Q: The target is a DUF6455 domain-containing protein from Rhodobacterales.

Target sequence: MGFLSYFQRLDRAGRLFNGMADRMGVDVRADNGSEAGVAAYRGALMRCANCARPETCAGWQVEHHTAAAPPDYCRNRDVLEAMMRS

Starting antibody Fv, numbered sequentially along each chain: VH: EVQLLESGGGVVQPGGSLRLSCAASGFTSKTFASNWVRQAPGRGLEWVSAILRSTGLPYYADSVKGRFTISRDNSKNTLYLQMNSLRAEDTAVYYCAKSETIGDSDYDPGIIIYWGQGTLVTVSS VL: DIVMTQSPLSLPVTPGEPASISCRSSQSLLDSDGDNWLDWYLQKPGQSPQLLIYLASNRFSGVPDRFSGSGSGTDFTLKISRVEAEDVGVYYCMQGMQGPLTFGQGTRLEIK

A model of the two together, with the target as the first chain:
């Protein structure tokens, strides 16, 4: 996989993850001030980048303006729920 | 139409600092990364740094890691490069450049398409 | 880092004649999808680089069809079927396969 393709994939993953976090009322910016927070964000992006259902996720977000939890296939459920508590 | 204009170049002594700016106009939703690329006088092009549009995650060439910091200000549509601990080998024209998807799909190829005019940084004692 | 080597470094050409520029990479630029991550740029005198060819063989919008790219893996060629005065400048290949992005040294095309 080409390096520029990797950047595209991560940017796409960022749009999906940030969109999901927004529906849950969670602020997930990359510059949140801690190394642990940045590492968690990078990990979350990698899980979204490898998601089997990116279009399903995008469609779900169009249909759900707010949400208490992500859909059941989301591999970032634990990270998002942890961010809601902090 | 997309236009990029760099500024902030100048003459500085080794060990000094400069902050480069790149003002962008003409919006496109296809941009997924913004880049700094430099060209030493009379020499070729060297990629320096990139920042992802959606996440703000930065990436650096090994030659500048730890010394340069890429950032952006979305409210001003401006890309920055903070350059610290400058060395003579950092002397170059610095270009900002936008990486965009060629087609309309997220799965179409991404390449560096738009380049600014460049700003000259000279590091000399 | 992937090293990109261009030849020739200087290319004087008579107007109307063909030109050919070679670019070799130290590692394969062919990905598992069959794409070659090699782009060609032209930097005209006093200007910033402009894209000519992406993914080895695709002409960017607005680029004349006298420009063509070919090659795969580690060996790539940019051809200009009939050189015009406006083609003067430095041609760079760039690999997008592996970070950091790297460029060839450039080929200066001149009218003789």
């Amino acid at each position: 996989m080409g390096f520029l393709s990797y950047f595209q994939r991560l940017d796409r993953a960022g749009r999906l993850f940030n969109g999901m976090a927004d529906r849950m009322g969670v602020d997930v910016r990359a510059d949140n001030g801690s190394e642990a927070g940045v590492a968690a964000y990078r990990g979350a992006l990698m899980r979204c980048a490898n998601c089997a259902r990116p279009e399903t996720c995008a469609g779900w977000q169009v249909e759900h303006h707010t949400a208490a939890a992500p859909p059941d296939y989301c591999r970032n459920r634990d990270v998002l729920e942890a961010m809601m508590r902090s | 139409e997309v236009q990029l204009l760099e500024s902030g170049g100048g003459v500085v002594q080794p060990g000094g600092s400069l902050r480069l700016s790149c003002a962008a106009s003409g919006f496109t939703s296809k941009t997924f990364a913004s880049n700094w690329v430099r060209q030493a006088p009379g020499r070729g092009l060297e990629w320096v740094s990139a920042i992802l549009r959606s996440t703000g995650l930065p990436y650096y060439a090994d030659s500048v890691k730890g010394r340069f910091t890429i950032s952006r200000d979305n409210s001003k549509n401006t890309l920055y490069l903070q350059m610290n601990s400058l060395r003579a080998e950092d002397t170059a024209v610095y270009y900002c450049a936008k990486s965009e998807t060629i087609g309309d799909s997220d799965y179409d190829p991404g390449i560096i398409i738009y380049w600014g005019q460049g700003t000259l940084v000279t590091v000399s004692s | 880092d992937i090293v990109m080597t261009q030849s020739p470094l200087s290319l004087p050409v008579t107007p109307g004649e063909p030109a050919s520029i070679s670019c070799r990479s130290s590692q394969s630029l062919l990905d598992s999808d069959g794409d070659n991550w090699l782009d060609w740029y032209l930097q005209k005198p006093g200007q910033s680089p402009q894209l000519l060819i992406y993914l080895a063989s695709n002409r960017f919008s607005g680029v004349p069809d006298r420009f063509s790219g070919s090659g795969s893996g580690t060996d790539f060629t940019l051809k200009i079927s009939r050189v015009e005065a406006e083609d003067v400048g430095v041609y760079y290949c760039m690999q997008g396969m592996q970070g950091p992005l790297t460029f060839g040294q450039g080929t200066r095309l001149e009218i003789k």

A: All structures and binding changes here are computed, and no measurement confirms them.

Q: What does heavy-chain F32E+L57N+Y107L do? F32 packs against target F7, Q8 and D11, L57 against A30, R42 and L45, and Y107 against R12.

A: Computed binding goes down sharply, and no reliable pose emerges. Losing hydrophobic or aromatic surface at several sites may explain it, but no single mutation can be blamed.

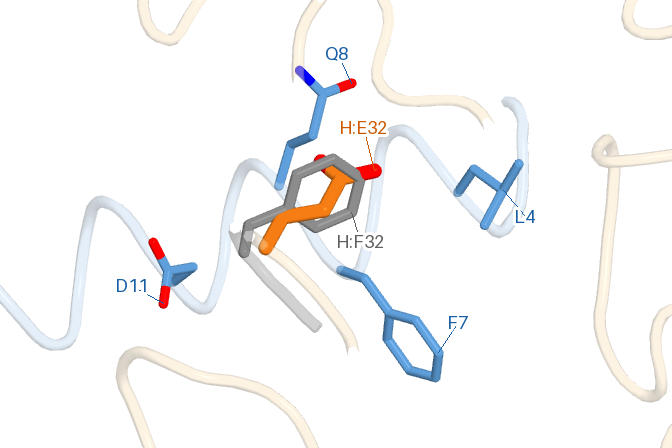
Heavy-chain F32E overlaid near target F7, Q8 and D11, with the old side chain gray, the new one orange and target residues blue. These views use one predicted model apiece and draw its polar contacts as dashes; the text goes by what most predictions agree on, which may be fewer bonds.

Q: Heavy-chain L52 lies against target F7 and L10. How does L52F fare?

A: It is predicted to bind worse. The ring touches the same residues, while heavy-chain Y59 gains a hydrogen bond to target R42 and heavy-chain L57 loses target A30. The extra bulk may displace neighbors without adding useful packing.

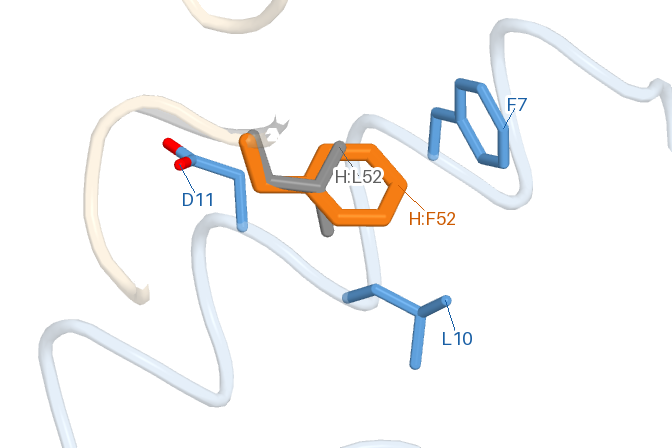
Heavy-chain L52F beside target F7, L10 and D11.

Q: What about heavy-chain L52W+D106L with light-chain M97A? Besides L52's packing, D106 contacts target R12 and forms a salt bridge with R15, and M97 bonds backbone to backbone with target F3.

A: This design is far inferior by the score, and its placement is uncertain. Crowding at 52 and the removed salt bridge are plausible causes that cannot be separated.

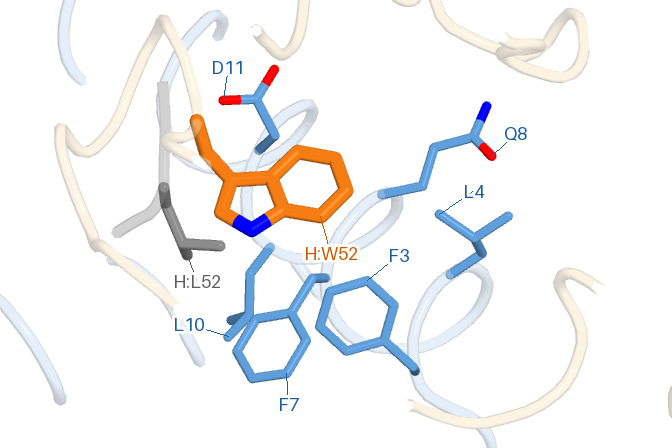
Heavy-chain L52W near target F7, L10 and D11.

Q: Light-chain L101 touches target F3 and L4. What follows from L101Y?

A: It is expected to enhance affinity, and becomes the running best. The pose shifts, placing Y101 against target F7. Heavy-chain D106 and G110 gain backbone hydrogen bonds to target Q8 and S5, respectively. An aromatic partner probably suits F7, though the repositioning may also contribute.

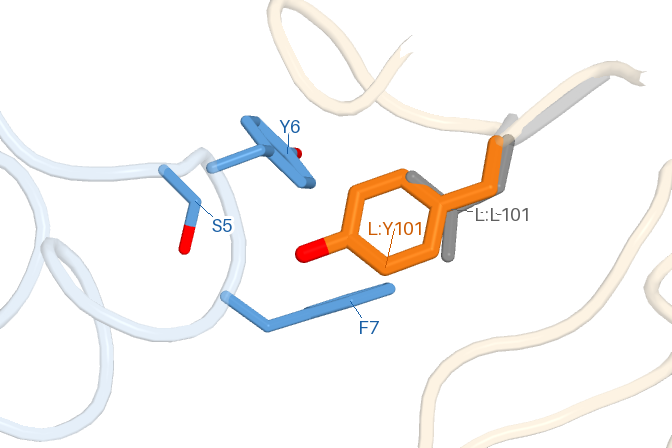
Light-chain L101Y near target S5, Y6 and F7, with the old binder overlaid on the new pose.

Q: And heavy-chain L52H, replacing the leucine beside target F7 and L10?

A: The prediction is much worse binding, with no dependable pose. A polar ring is probably a poor match for those greasy side chains.

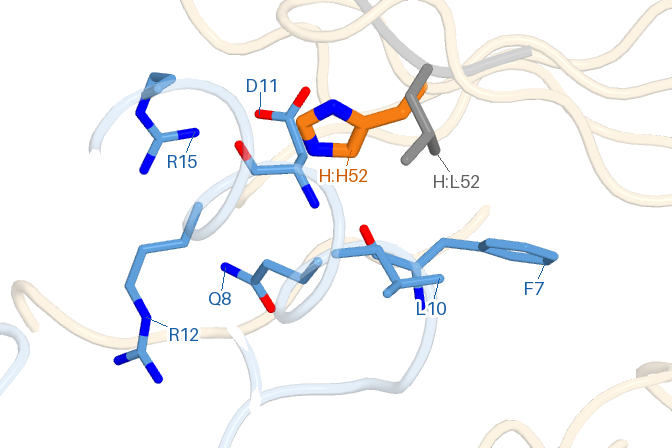
Heavy-chain L52H overlaid near target F7, L10 and D11.

Q: The backbone of heavy-chain G110 hydrogen-bonds to target S5 and Q8. What happens with G110R?

A: Computed binding goes down. Arginine packs against target Q8 and forms a salt bridge with D11, but sits near positively charged R15. The pose moves, and the glycine's hydrogen bonds disappear, as does heavy-chain A50's contact with target F7. These costs apparently outweigh the salt bridge.

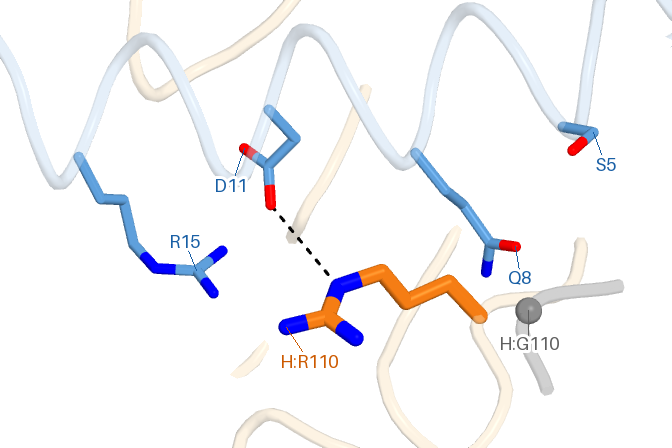
Heavy-chain G110R among target S5, Q8, D11 and R15.

Q: How about heavy-chain S54T with light-chain D31E+S32G? S54 hydrogen-bonds to target D11 and N18 and rests against G14 and R15. D31 contacts target F3, which S32 only grazes.

A: Predicted binding is about unchanged, so the running best stays. T54 keeps bonds to target D11 but loses N18, and E31 still touches F3. These modest substitutions may be individually neutral or may offset each other.

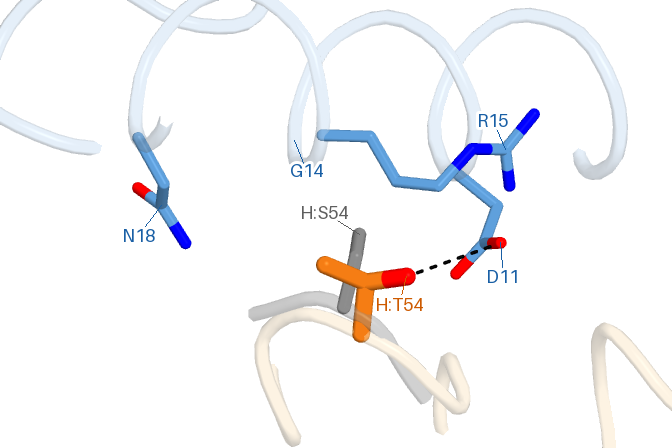
Heavy-chain S54T beside target D11, G14, R15 and N18.

Q: Light-chain L55 has no consistent contact with the target. What does L55I do?

A: It is superior by the score and is carried forward. Isoleucine makes no consistent contact either, although heavy-chain S54 regains packing against target D11. The contacts do not really explain the gain.

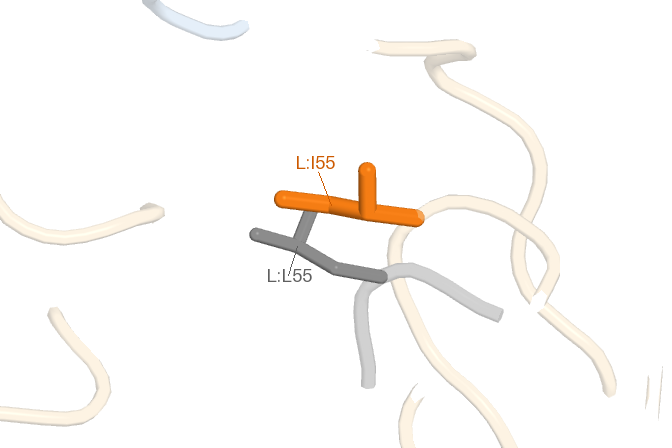
Light-chain L55I, with no target residue close enough to draw.

Q: What if heavy-chain L52, next to target F7 and L10, becomes arginine through L52R?

A: That is expected to reduce affinity greatly, and no trustworthy pose results. Burying a long, charged side chain here is probably costly. Together with phenylalanine and histidine, it suggests the site prefers a compact aliphatic residue.

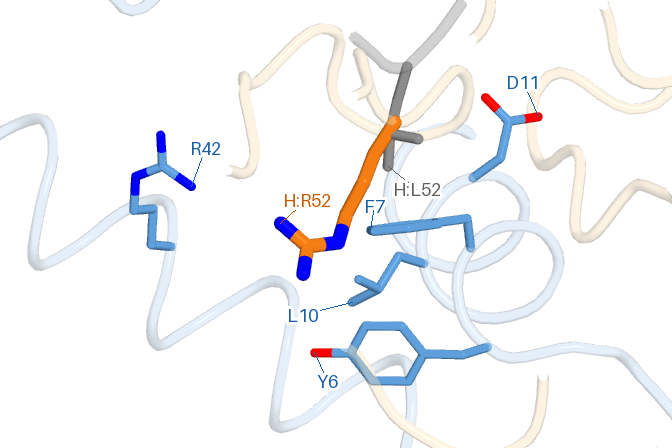
Heavy-chain L52R overlaid near target F7, L10, D11 and R42.

Q: Heavy-chain P109 only brushes target Q8. How does P109G turn out?

A: Computed binding drops steeply. Glycine makes only glancing contact with target F3 and Q8. Proline may hold this CDR-H3 loop in shape, so removing it could add flexibility with little in return.

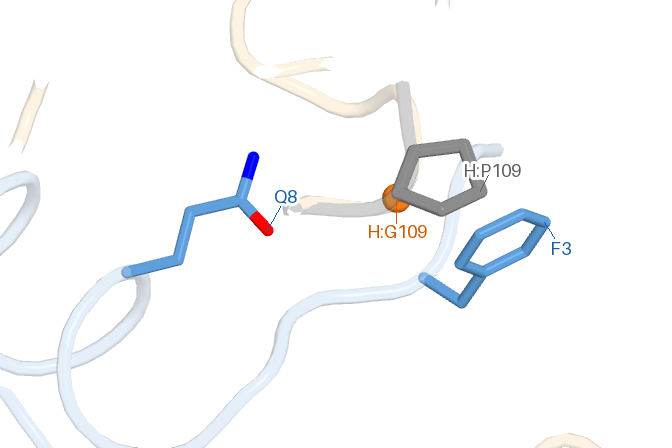
Heavy-chain P109G near target F3 and Q8.

Q: Light-chain Y101 now packs against target F7 and hydrogen-bonds to its backbone. What about Y101W?

A: It is predicted to bind worse. Tryptophan keeps the packing but loses that bond, and light-chain M97 loses a backbone bond to target R9. Tyrosine's advantage over both leucine and tryptophan probably comes from combining a well-sized ring with a hydroxyl.

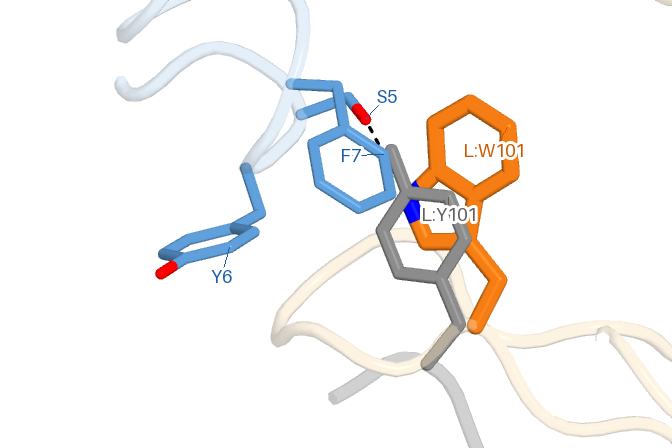
Light-chain Y101W beside target S5, Y6 and F7.

Q: What comes of heavy-chain P109G+I111G with light-chain W37Y? P109 skims target Q8, I111 has no regular target contact, and W37 lies against target F3, L4 and S5.

A: Computed binding goes up, and all three enter the running best. G109 bonds backbone to backbone with target F3, G111's backbone bonds to S5, and Y37 keeps the tryptophan's partners. Heavy-chain A33 gains target F7 and D11, while heavy-chain F32 and L52 lose F7.

Since P109G alone is strongly unfavorable, one or both companions must change its context. Perhaps the glycine-rich loop can now settle along the target's N-terminal backbone.

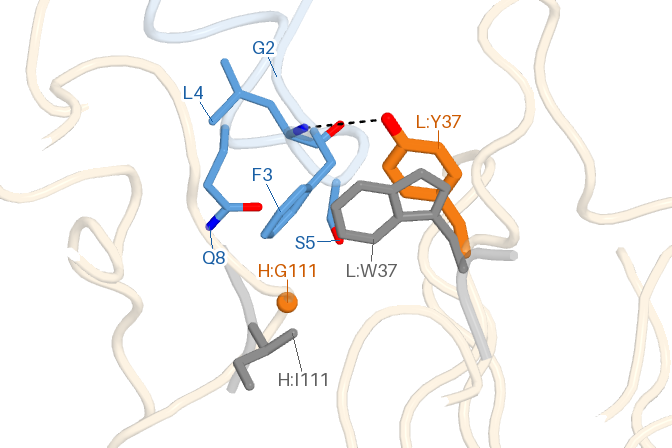
Light-chain W37Y and heavy-chain I111G near target F3, L4, S5 and Q8.

Q: Heavy-chain L57 sits against target Y41, R42 and L45. What is the effect of L57W?

A: The design is inferior by the score. Tryptophan reaches target V38 and keeps Y41 and R42, but gives up L45. Heavy-chain T55 loses target G14 and Y41, and heavy-chain P58 loses its backbone bond to R42. The large ring probably pushes this loop away from the helix.

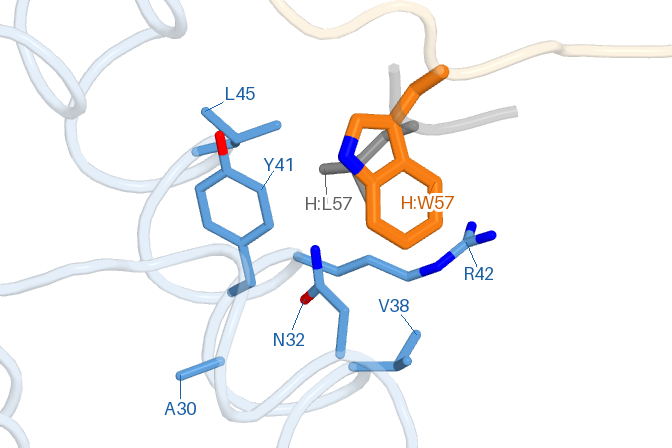
Heavy-chain L57W near target V38, Y41, R42 and L45.

Q: And light-chain Q98W, where the glutamine just grazes target Y6?

A: Computed binding holds roughly level, and the mutation is not kept. Tryptophan packs against target Y6, and heavy-chain L52 regains F7, but these added contacts bring no clear benefit.

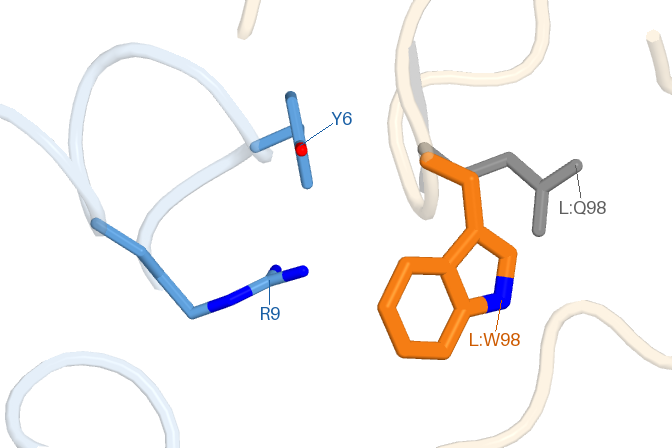
Light-chain Q98W beside target Y6 and R9.

Q: Heavy-chain R53 hydrogen-bonds through its backbone to target D11. What does R53L do?

A: It is expected to reduce affinity. Leucine hardly reaches target D11, and heavy-chain A33 loses both D11 and F7, although heavy-chain F32 and L52 contact F7. Arginine may help position the loop or complement D11's negative charge.

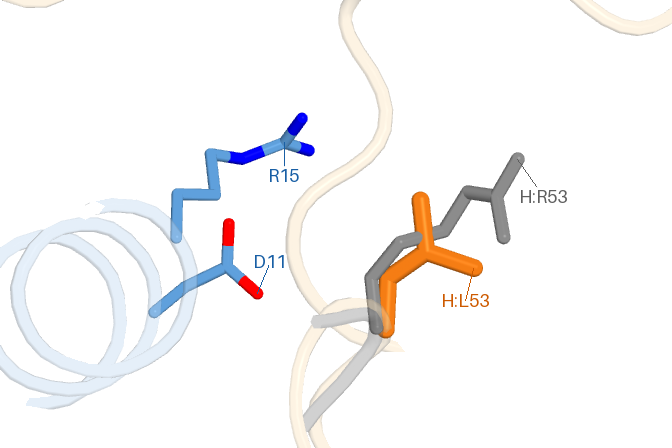
Heavy-chain R53L near target D11 and R15.

Q: Which design is best overall?

A: The one carrying heavy-chain P109G+I111G and light-chain W37Y+L55I+L101Y. It is predicted to bind far better than the start, with moderate confidence in the interface.

Its sequence: VH: EVQLLESGGGVVQPGGSLRLSCAASGFTSKTFASNWVRQAPGRGLEWVSAILRSTGLPYYADSVKGRFTISRDNSKNTLYLQMNSLRAEDTAVYYCAKSETIGDSDYDGGGIIYWGQGTLVTVSS VL: DIVMTQSPLSLPVTPGEPASISCRSSQSLLDSDGDNYLDWYLQKPGQSPQLLIYIASNRFSGVPDRFSGSGSGTDFTLKISRVEAEDVGVYYCMQGMQGPYTFGQGTRLEIK

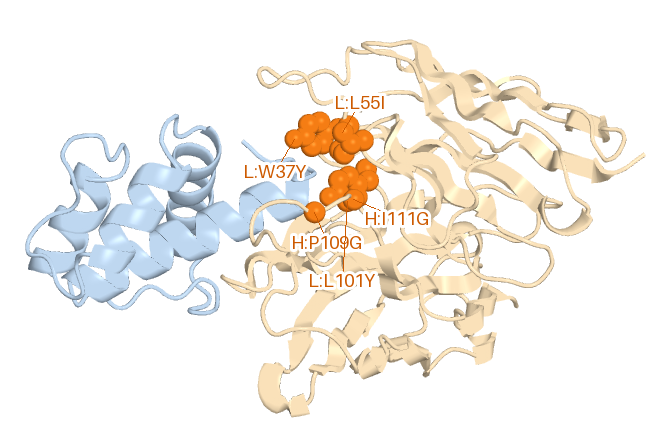
The whole final complex, with the target pale blue, the binder pale orange and side chains that differ from the start as orange spheres.

Q: What does this target want from a binder?

A: The predictions favor a close fit around its N-terminal loop and the following helix. Target F7 takes hydrophobic packing from heavy-chain A33, W47, A50 and Y59 and from light-chain 101, where tyrosine also supplies hydrogen bonds. Target F3 is surrounded by light-chain residues, including Y37, Y54 and, in the final design, I55. Glycines at heavy-chain 109 and 111 offer backbone bonds to target F3 and S5, but are supported only as a set with light-chain Y37.

Leucine is preferred at heavy-chain 52, against target L10, and at 57, against Y41, R42 and L45. Target D11 suits polar partners, with arginine retained at heavy-chain 53 and a small hydroxyl side chain at 54.

The predictions argue against rings or arginine at heavy-chain 52, tryptophan at heavy-chain 57 or light-chain 101, arginine at heavy-chain 110 near target R15, and heavy-chain P109G on its own.